# Reading a binding site on Streptomyces ESAT-6, mutation by mutation

An aspartate juts from a helix on our target, offering a negative charge to anything that settles alongside it. The target is ESAT-6, a type VII secretion system protein from Streptomyces, and its partner here is a 64-residue minibinder. None of these binders has been made or tested, so every structure and binding effect is a prediction.

Target sequence: MTHSDGDHFGNITGNLFSRVQNATGGDVYVGAPTQDPTALELQRLIAELQQLLTQYATVLPDADGLRDDTEQLGAQLQRDRPNPSVVRGLLDSLTAGAGSVTAVLTAVRSLASFVSGLL

Starting binder: SLSIPEQEKLLIEYYQSRLKEAKEEAKKFLEKDPSPDGQDFTERRIKNLIKAGKNALAAFRAAN

Co-folded model of the target and the binder:
């Protein structure tokens, strides 16, 4: 299977292309690192939350603080030994700060559920 | 219906109340986790709240 830089994996979904399992092709094969699926999902959830915090900034009391909390959570989770008290505190802070903004709260809860599966 | 000075007073009181709560929460957190990570977490939360209050008050005054 040949991988190209910048290609979108979604082009090849559960359709015909996805049936071409993990195969390495030689032509345009770049020795680009394969990212851990867990790390990729964490990055996606963090990016989605950051985007929502920006999108809903005018209806959040402290969107900048919540974005900082999200950055600190990502930094903790990339450590060899995350501090569980701080991780919980950051998730609690994000949940409280999302308040009644449903889209933000949903993203925080998805991230919290994912993080719970890691620990 | 509220005057601008009354609205400003409520905004100040909101952030003063939030800051008092955050300081109490930080004390409780540090009783359980006094590590450097815990200290950084609690200090960062208080710093961010102070900044949020200052920014909110500045924006209110600029608009009025």
């Amino acid at each position: 299977m040949t991988h190209s830089d910048g290609d979108h994996f979604g082009n090849i979904t559960g359709n015909l292309f996805s049936r071409v399992q993990n195969a390495t092709g030689g032509d345009v094969y770049v020795g680009a690192p394969t990212q851990d699926p867990t790390a990729l999902e964490l990055q996606r959830l963090i990016a989605e939350l950051q985007q929502l915090l920006t999108q809903y900034a005018t209806v959040l009391p402290d969107a900048d603080g919540l974005r900082d909390d999200t950055e600190q959570l990502g930094a903790q989770l990339q450590r060899d030994r995350p501090n569980p008290s701080v991780v919980r505190g950051l998730l609690d802070s994000l949940t409280a700060g999302a308040g009644s903004v449903t889209a933000v709260l949903t993203a925080v809860r998805s991230l919290a559920s994912f993080v719970s599966g890691l620990l | 219906s509220l005057s601008i000075p009354e609205q400003e007073k409520l905004l100040i009181e909101y952030y003063q109340s939030r800051l008092k709560e955050a300081k109490e929460e930080a004390k409780k957190f540090l009783e359980k986790d006094p590590s450097p990570d815990g200290q950084d977490f609690t200090e960062r939360r208080i710093k961010n709240l102070i900044k949020a209050g200052k920014n909110a008050l500045a924006a209110f005054r600029a608009a009025n």

That aspartate is the target's Asp68. In the starting model, binder Arg44 forms a salt bridge with it and binder Asn48 adds a hydrogen bond. Both sit on the binder's second helix, as do Phe41, which lies against target Val86, Gly89 and Leu90, and Asp37, which pairs with target Arg79.

Each variant is built from the working design, the best binder so far, and compared with it. Mutations always refer to the binder.

## p.Tyr15Arg + p.Arg44Trp + p.Asn48Ser

For this trio, the predicted consequence is much weaker binding, with no reliable docked structure. Tryptophan cannot replace Arg44's salt bridge to target Asp68, and serine may be too short for Asn48's hydrogen bond. Tyr15, on the first helix, only grazes target Pro61 beforehand. Disruption around Asp68 is a plausible cause, though the mutations cannot be separated.

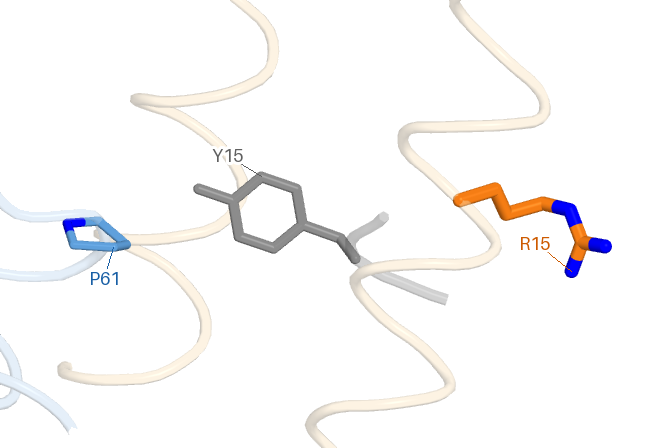
p.Tyr15Arg overlaid on the earlier pose near target Pro61, with the old side chain gray, the new one orange and target residues blue. Only one of the repeated predictions is pictured each time, with dashes for its possible hydrogen bonds; a bond that most other predictions lack is treated as absent in the text.

## p.Asn48His

The computed effect on complex formation is essentially nil. Histidine keeps asparagine's contact with target Gly65 and its hydrogen bond to Asp68, and also rests its ring against Asp68. Binder Lys51 gains a salt bridge to target Asp64. These additions bring no clear advantage, so Asn48 stays for now.

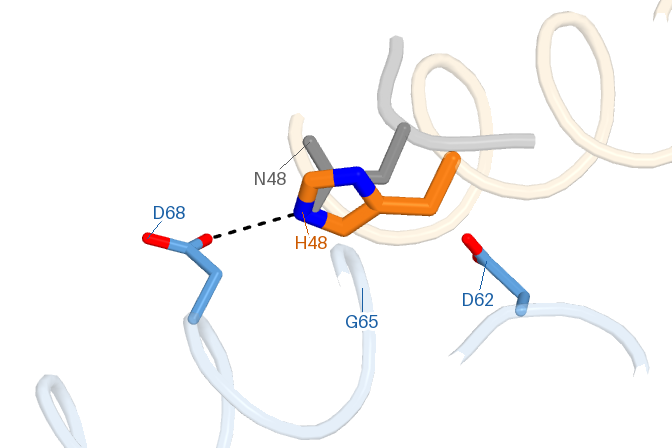
p.Asn48His with target Asp62, Gly65 and Asp68.

## p.Asp37Glu + p.Arg45Thr + p.Leu49Lys

Carrying these second-helix mutations, the binder is predicted to bind far worse, and its placement becomes uncertain. Glutamate keeps Asp37's charge, but its extra length may spoil the fit with target Arg79 and Asn83. Arg45 only brushes target Ser93 and Leu49 has no steady partner, although replacing either could affect the helix itself.

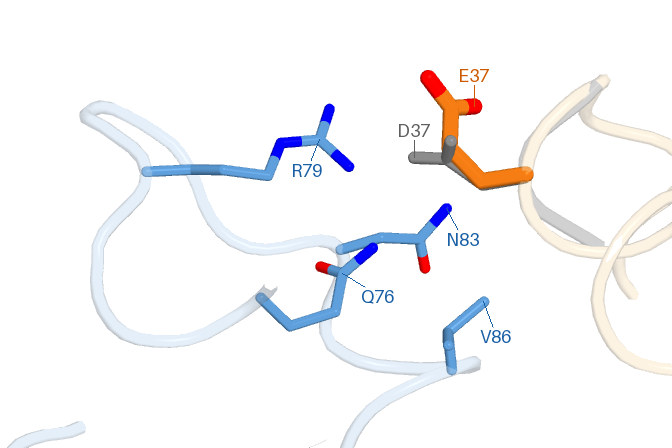
p.Asp37Glu overlaid on the earlier pose beside target Gln76, Arg79, Asn83 and Val86.

## p.Tyr15Glu + p.Phe29Met + p.Leu49Phe

This combination is predicted to weaken binding sharply, leaving no trustworthy pose. In the working design, first-helix Phe29 lies against target Ser85 and Val86, and flexible methionine may cover them less well than a flat ring. Glutamate at 15 also brings negative charge toward an acidic stretch of the target, while Leu49 gives way to something bulkier.

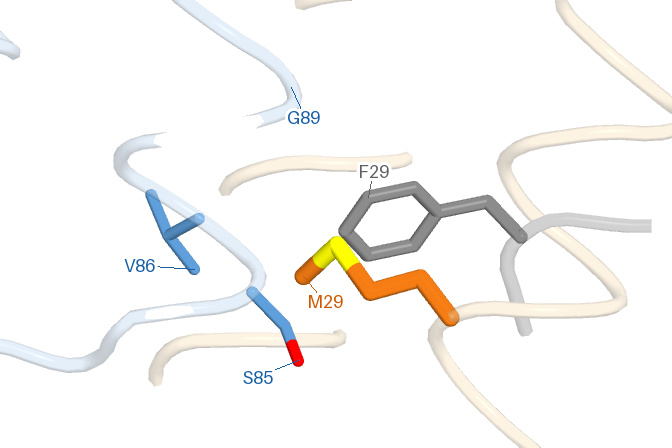
p.Phe29Met with target Ser85, Val86 and Gly89.

## p.Asp37Glu + p.Arg44Tyr + p.Leu49Val

The forecast here is a much worse binder, without a dependable docking position. The residues that pair with target Arg79 and Asp68 change together: Asp37 grows longer and Arg44 loses its charge. Valine at 49 is also a poorer helix former than leucine. Any of these could contribute.

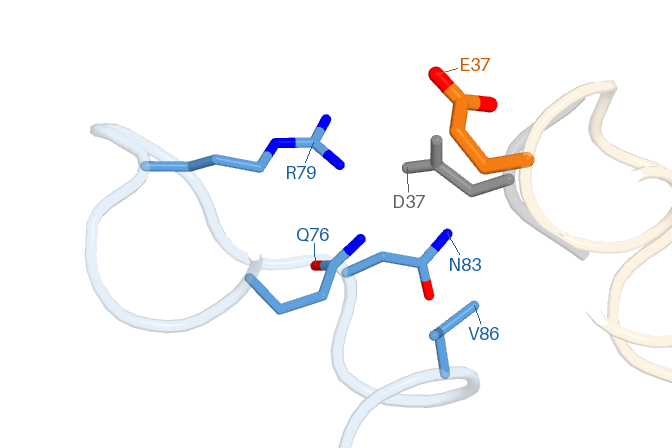
p.Asp37Glu overlaid on the earlier pose near target Gln76, Arg79, Asn83 and Val86.

## p.Asp33Ser + p.Ser35His + p.Arg44Gln

Predicted binding deteriorates badly against the working design, and no convincing complex emerges. Asp33 and Ser35 occupy the loop between the first two helices, where Asp33 hydrogen-bonds to target Asn83 and Ser35 just reaches it. Serine shortens the reach at 33, histidine adds bulk at 35, and neutral glutamine cannot form Arg44's salt bridge with target Asp68.

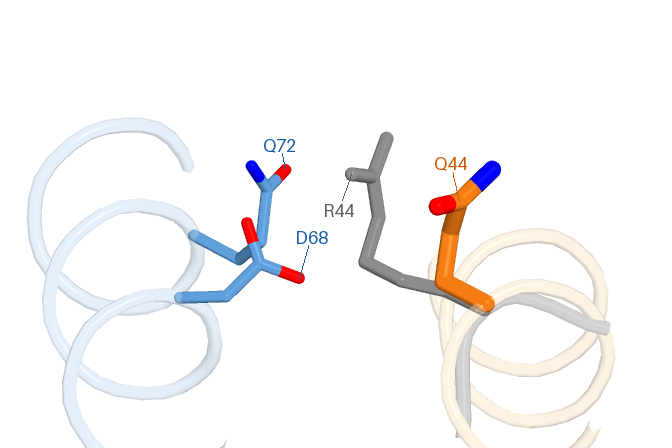
p.Arg44Gln overlaid on the earlier pose with target Asp68 and Gln72.

## p.Ala52Lys

With this single mutation, modelled binding falls steeply. Ala52, on the second helix, sits against target Asp62, so a positive charge might seem a natural fit. Lysine does keep the contact, but forms no salt bridge. The contacts leave the loss unexplained, though the spot may simply suit a small side chain.

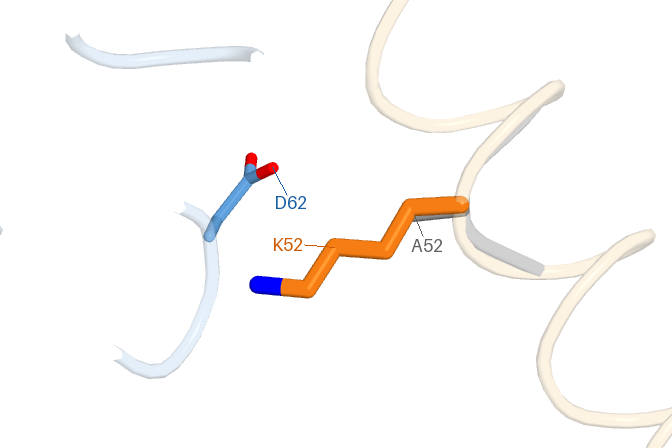
p.Ala52Lys beside target Asp62, with the old binder overlaid on the new pose.

## p.Gly38Ala

The computed consequence for complex formation is a gain. Both glycine and alanine make only glancing contact with target Val86, so the benefit may arise within the binder. Alanine favors a helix more than glycine does and could steady the segment bearing Asp37 and Phe41. Ala38 joins the working design.

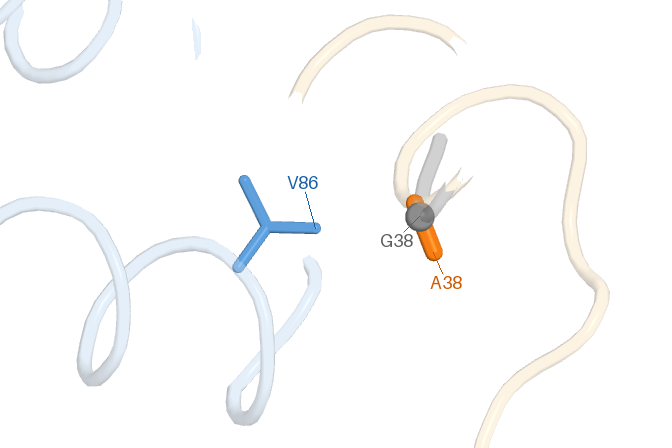
p.Gly38Ala next to target Val86.

## p.Lys23Leu

Carrying this first-helix mutation, the binder is expected to bind worse. Neither lysine nor leucine holds a steady contact with the target, yet the pose shifts. The effect appears indirect, and the contacts do not reveal its cause. Lys23 stays.

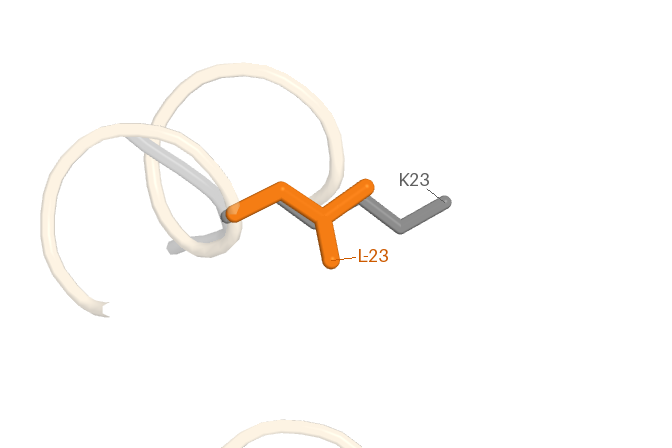
p.Lys23Leu, with no target residue close enough to draw.

## p.Glu21Thr + p.Asn48His + p.Lys54Ile

Together, these mutations are predicted to strengthen binding. His48 again touches target Gly65 and Asp68 and keeps the hydrogen bond to Asp68. Positions 21 and 54, on the first and second helices, have no steady target contact before or after. Elsewhere, binder Tyr15 gains a hydrogen bond to the backbone of target Pro61, and binder Asp33 settles against target Ser85.

Histidine alone made no clear difference before Ala38 arrived, so the gain cannot be assigned to it. All three mutations carry forward.

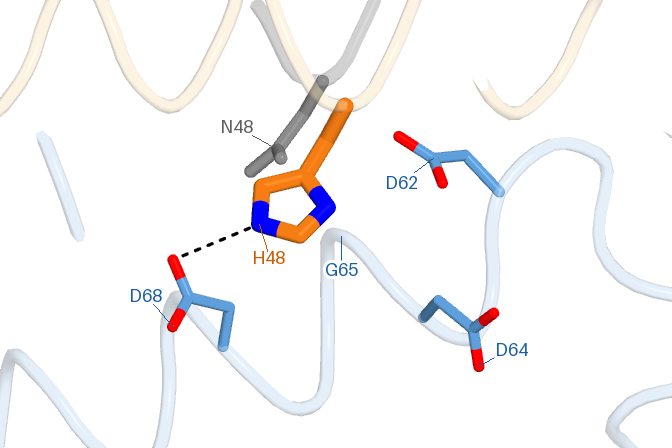
p.Asn48His with target Asp62, Asp64, Gly65 and Asp68.

## p.Tyr15Leu + p.Asp37Ser + p.Asp40Thr

The prediction is a far worse binder that finds no reliable pose. Leucine has no hydroxyl to offer the backbone of target Pro61. Serine gives up the charge of Asp37, which by now hydrogen-bonds to target Gln76 as well as pairing with Arg79. Second-helix Asp40 only skims target Gln72, making the other two changes likelier causes.

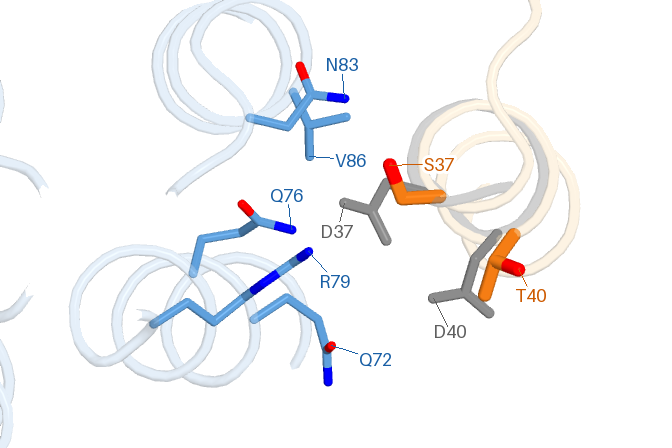
p.Asp37Ser + p.Asp40Thr overlaid on the earlier pose with target Gln72, Gln76, Arg79, Asn83 and Val86.

## p.Asp33Tyr

Modelled binding drops sharply against the working design, and the docking becomes unreliable. Asp33's compact carboxylate hydrogen-bonds to target Asn83 and Ser85, an arrangement a large aromatic ring is unlikely to reproduce. As a lone mutation, this is direct evidence that the loop position matters.

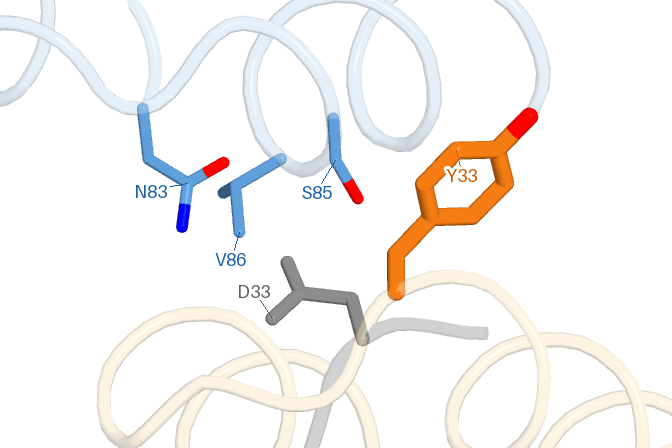
p.Asp33Tyr overlaid on the earlier pose with target Asn83, Ser85 and Val86.

## p.Phe29Val + p.Phe41Tyr + p.Leu49Tyr

For this set, the predicted result is much poorer binding, with no well-defined complex. Tyrosine at 41 would bring a polar hydroxyl to the greasy patch of target Val86, Gly89 and Leu90. Valine shrinks the side chain covering target Ser85, and tyrosine at 49 adds bulk near target Asp62. Each is a possible liability.

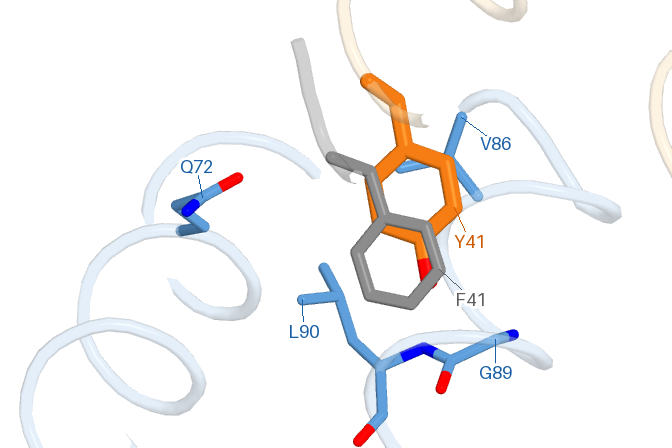
p.Phe41Tyr with target Gln72, Val86, Gly89 and Leu90.

## p.Ser35Asp + p.Asp40Glu + p.His48Asn

The computed consequence for the complex is a large loss, although the mutated sites change little. Position 35 retains the hydrogen bond that Ser35 now makes to target Asn83, and position 40 still skims target Gln72. Asn48 keeps the hydrogen bond to target Asp68 but lacks the ring's snug contact.

Farther away, binder Tyr15 and Asp33 lose their hydrogen bonds to target Pro61 and Ser85, and binder Asp37 no longer rests on target Asn83. This suggests a subtly poorer fit across the interface.

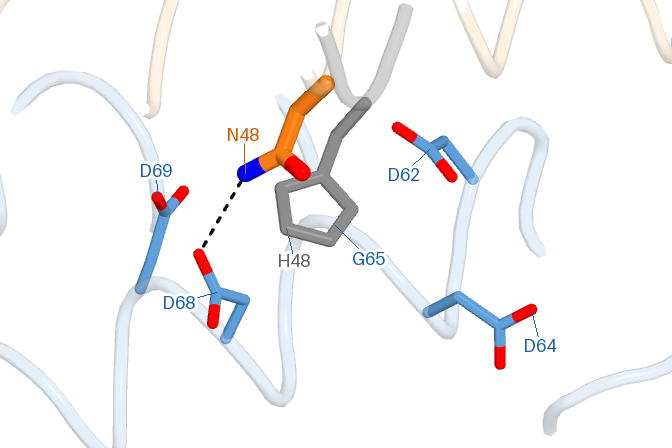
p.His48Asn with target Asp62, Asp64, Gly65, Asp68 and Asp69.

## p.Ala38Gly + p.Arg45Gln + p.His48Asn

With these mutations, the binder is predicted to bind far worse. Gln45 gains hydrogen bonds to target Asp69 and Ser93, but Asn48 loses hold of target Asp68, and Gly38, still grazing target Val86, may loosen the helix. Binder Tyr15, Asp33 and Ser35 also lose hydrogen bonds to target Pro61, Ser85 and Asn83, respectively. New bonds in one place evidently need not repay losses elsewhere.

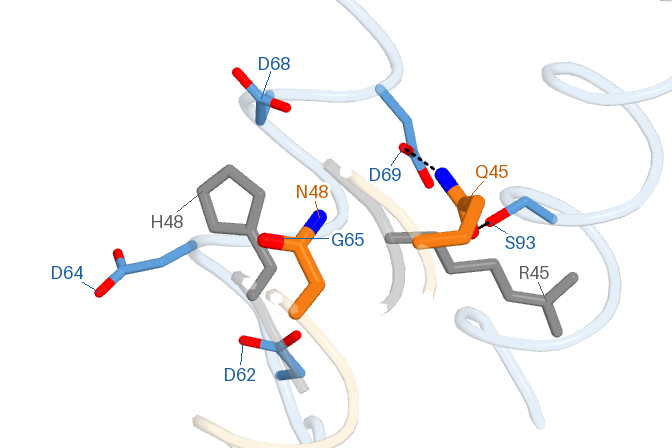
p.Arg45Gln + p.His48Asn with target Asp62, Asp64, Gly65, Asp68, Asp69 and Ser93.

## p.Leu49Met

This mutation is predicted to weaken binding. Leucine's faint contact with target Asp62 disappears, as does binder Tyr15's hydrogen bond to target Pro61. Leu49 may help position its neighbors, which would also fit the poor showing of the combinations that replace it.

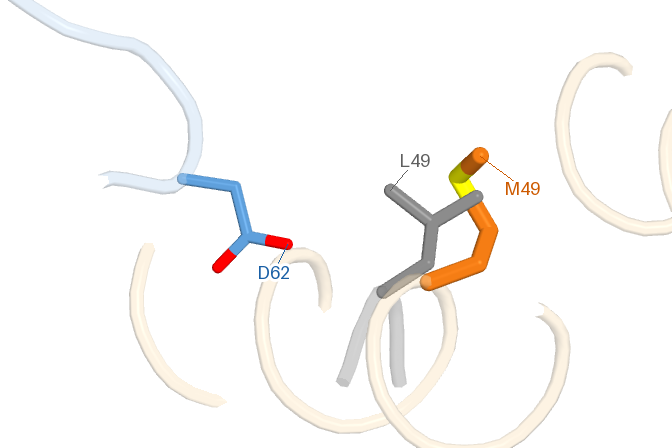
p.Leu49Met near target Asp62.

## What this target wants

The best design carries p.Glu21Thr + p.Gly38Ala + p.Asn48His + p.Lys54Ile. It has a confidently modelled interface and is predicted to bind far better than the start.

Final binder: SLSIPEQEKLLIEYYQSRLKTAKEEAKKFLEKDPSPDAQDFTERRIKHLIKAGINALAAFRAAN

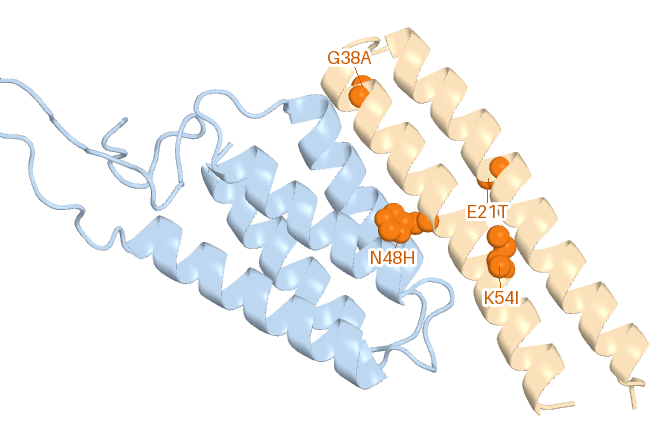
The final complex, with the target pale blue, the binder pale orange and side chains that differ from the start as orange spheres.

The predictions favor a nonpolar center flanked by matched polar groups. Binder Phe41 covers target Val86, Gly89 and Leu90, with binder Phe29 against target Ser85. On one side, the binder's short, acidic Asp37 meets target Arg79 and Gln76, while its small, polar Asp33 and Ser35 engage target Asn83. On the other, positive Arg44 and hydrogen-bonding His48 hold target Asp68, and Tyr15 reaches the backbone of target Pro61. Support for Tyr15, Phe29, Ser35, Asp37, Phe41 and Arg44 comes from contacts and combined mutations, so their individual weights remain uncertain.

Single mutations favor helix-friendly alanine at binder position 38 and argue against tyrosine at 33, lysine at 52, methionine at 49 and leucine at 23. Overall, the predictions favor keeping the salt bridges, avoiding bulk at 33 and 52, and treating residues with little or no target contact as part of the fit.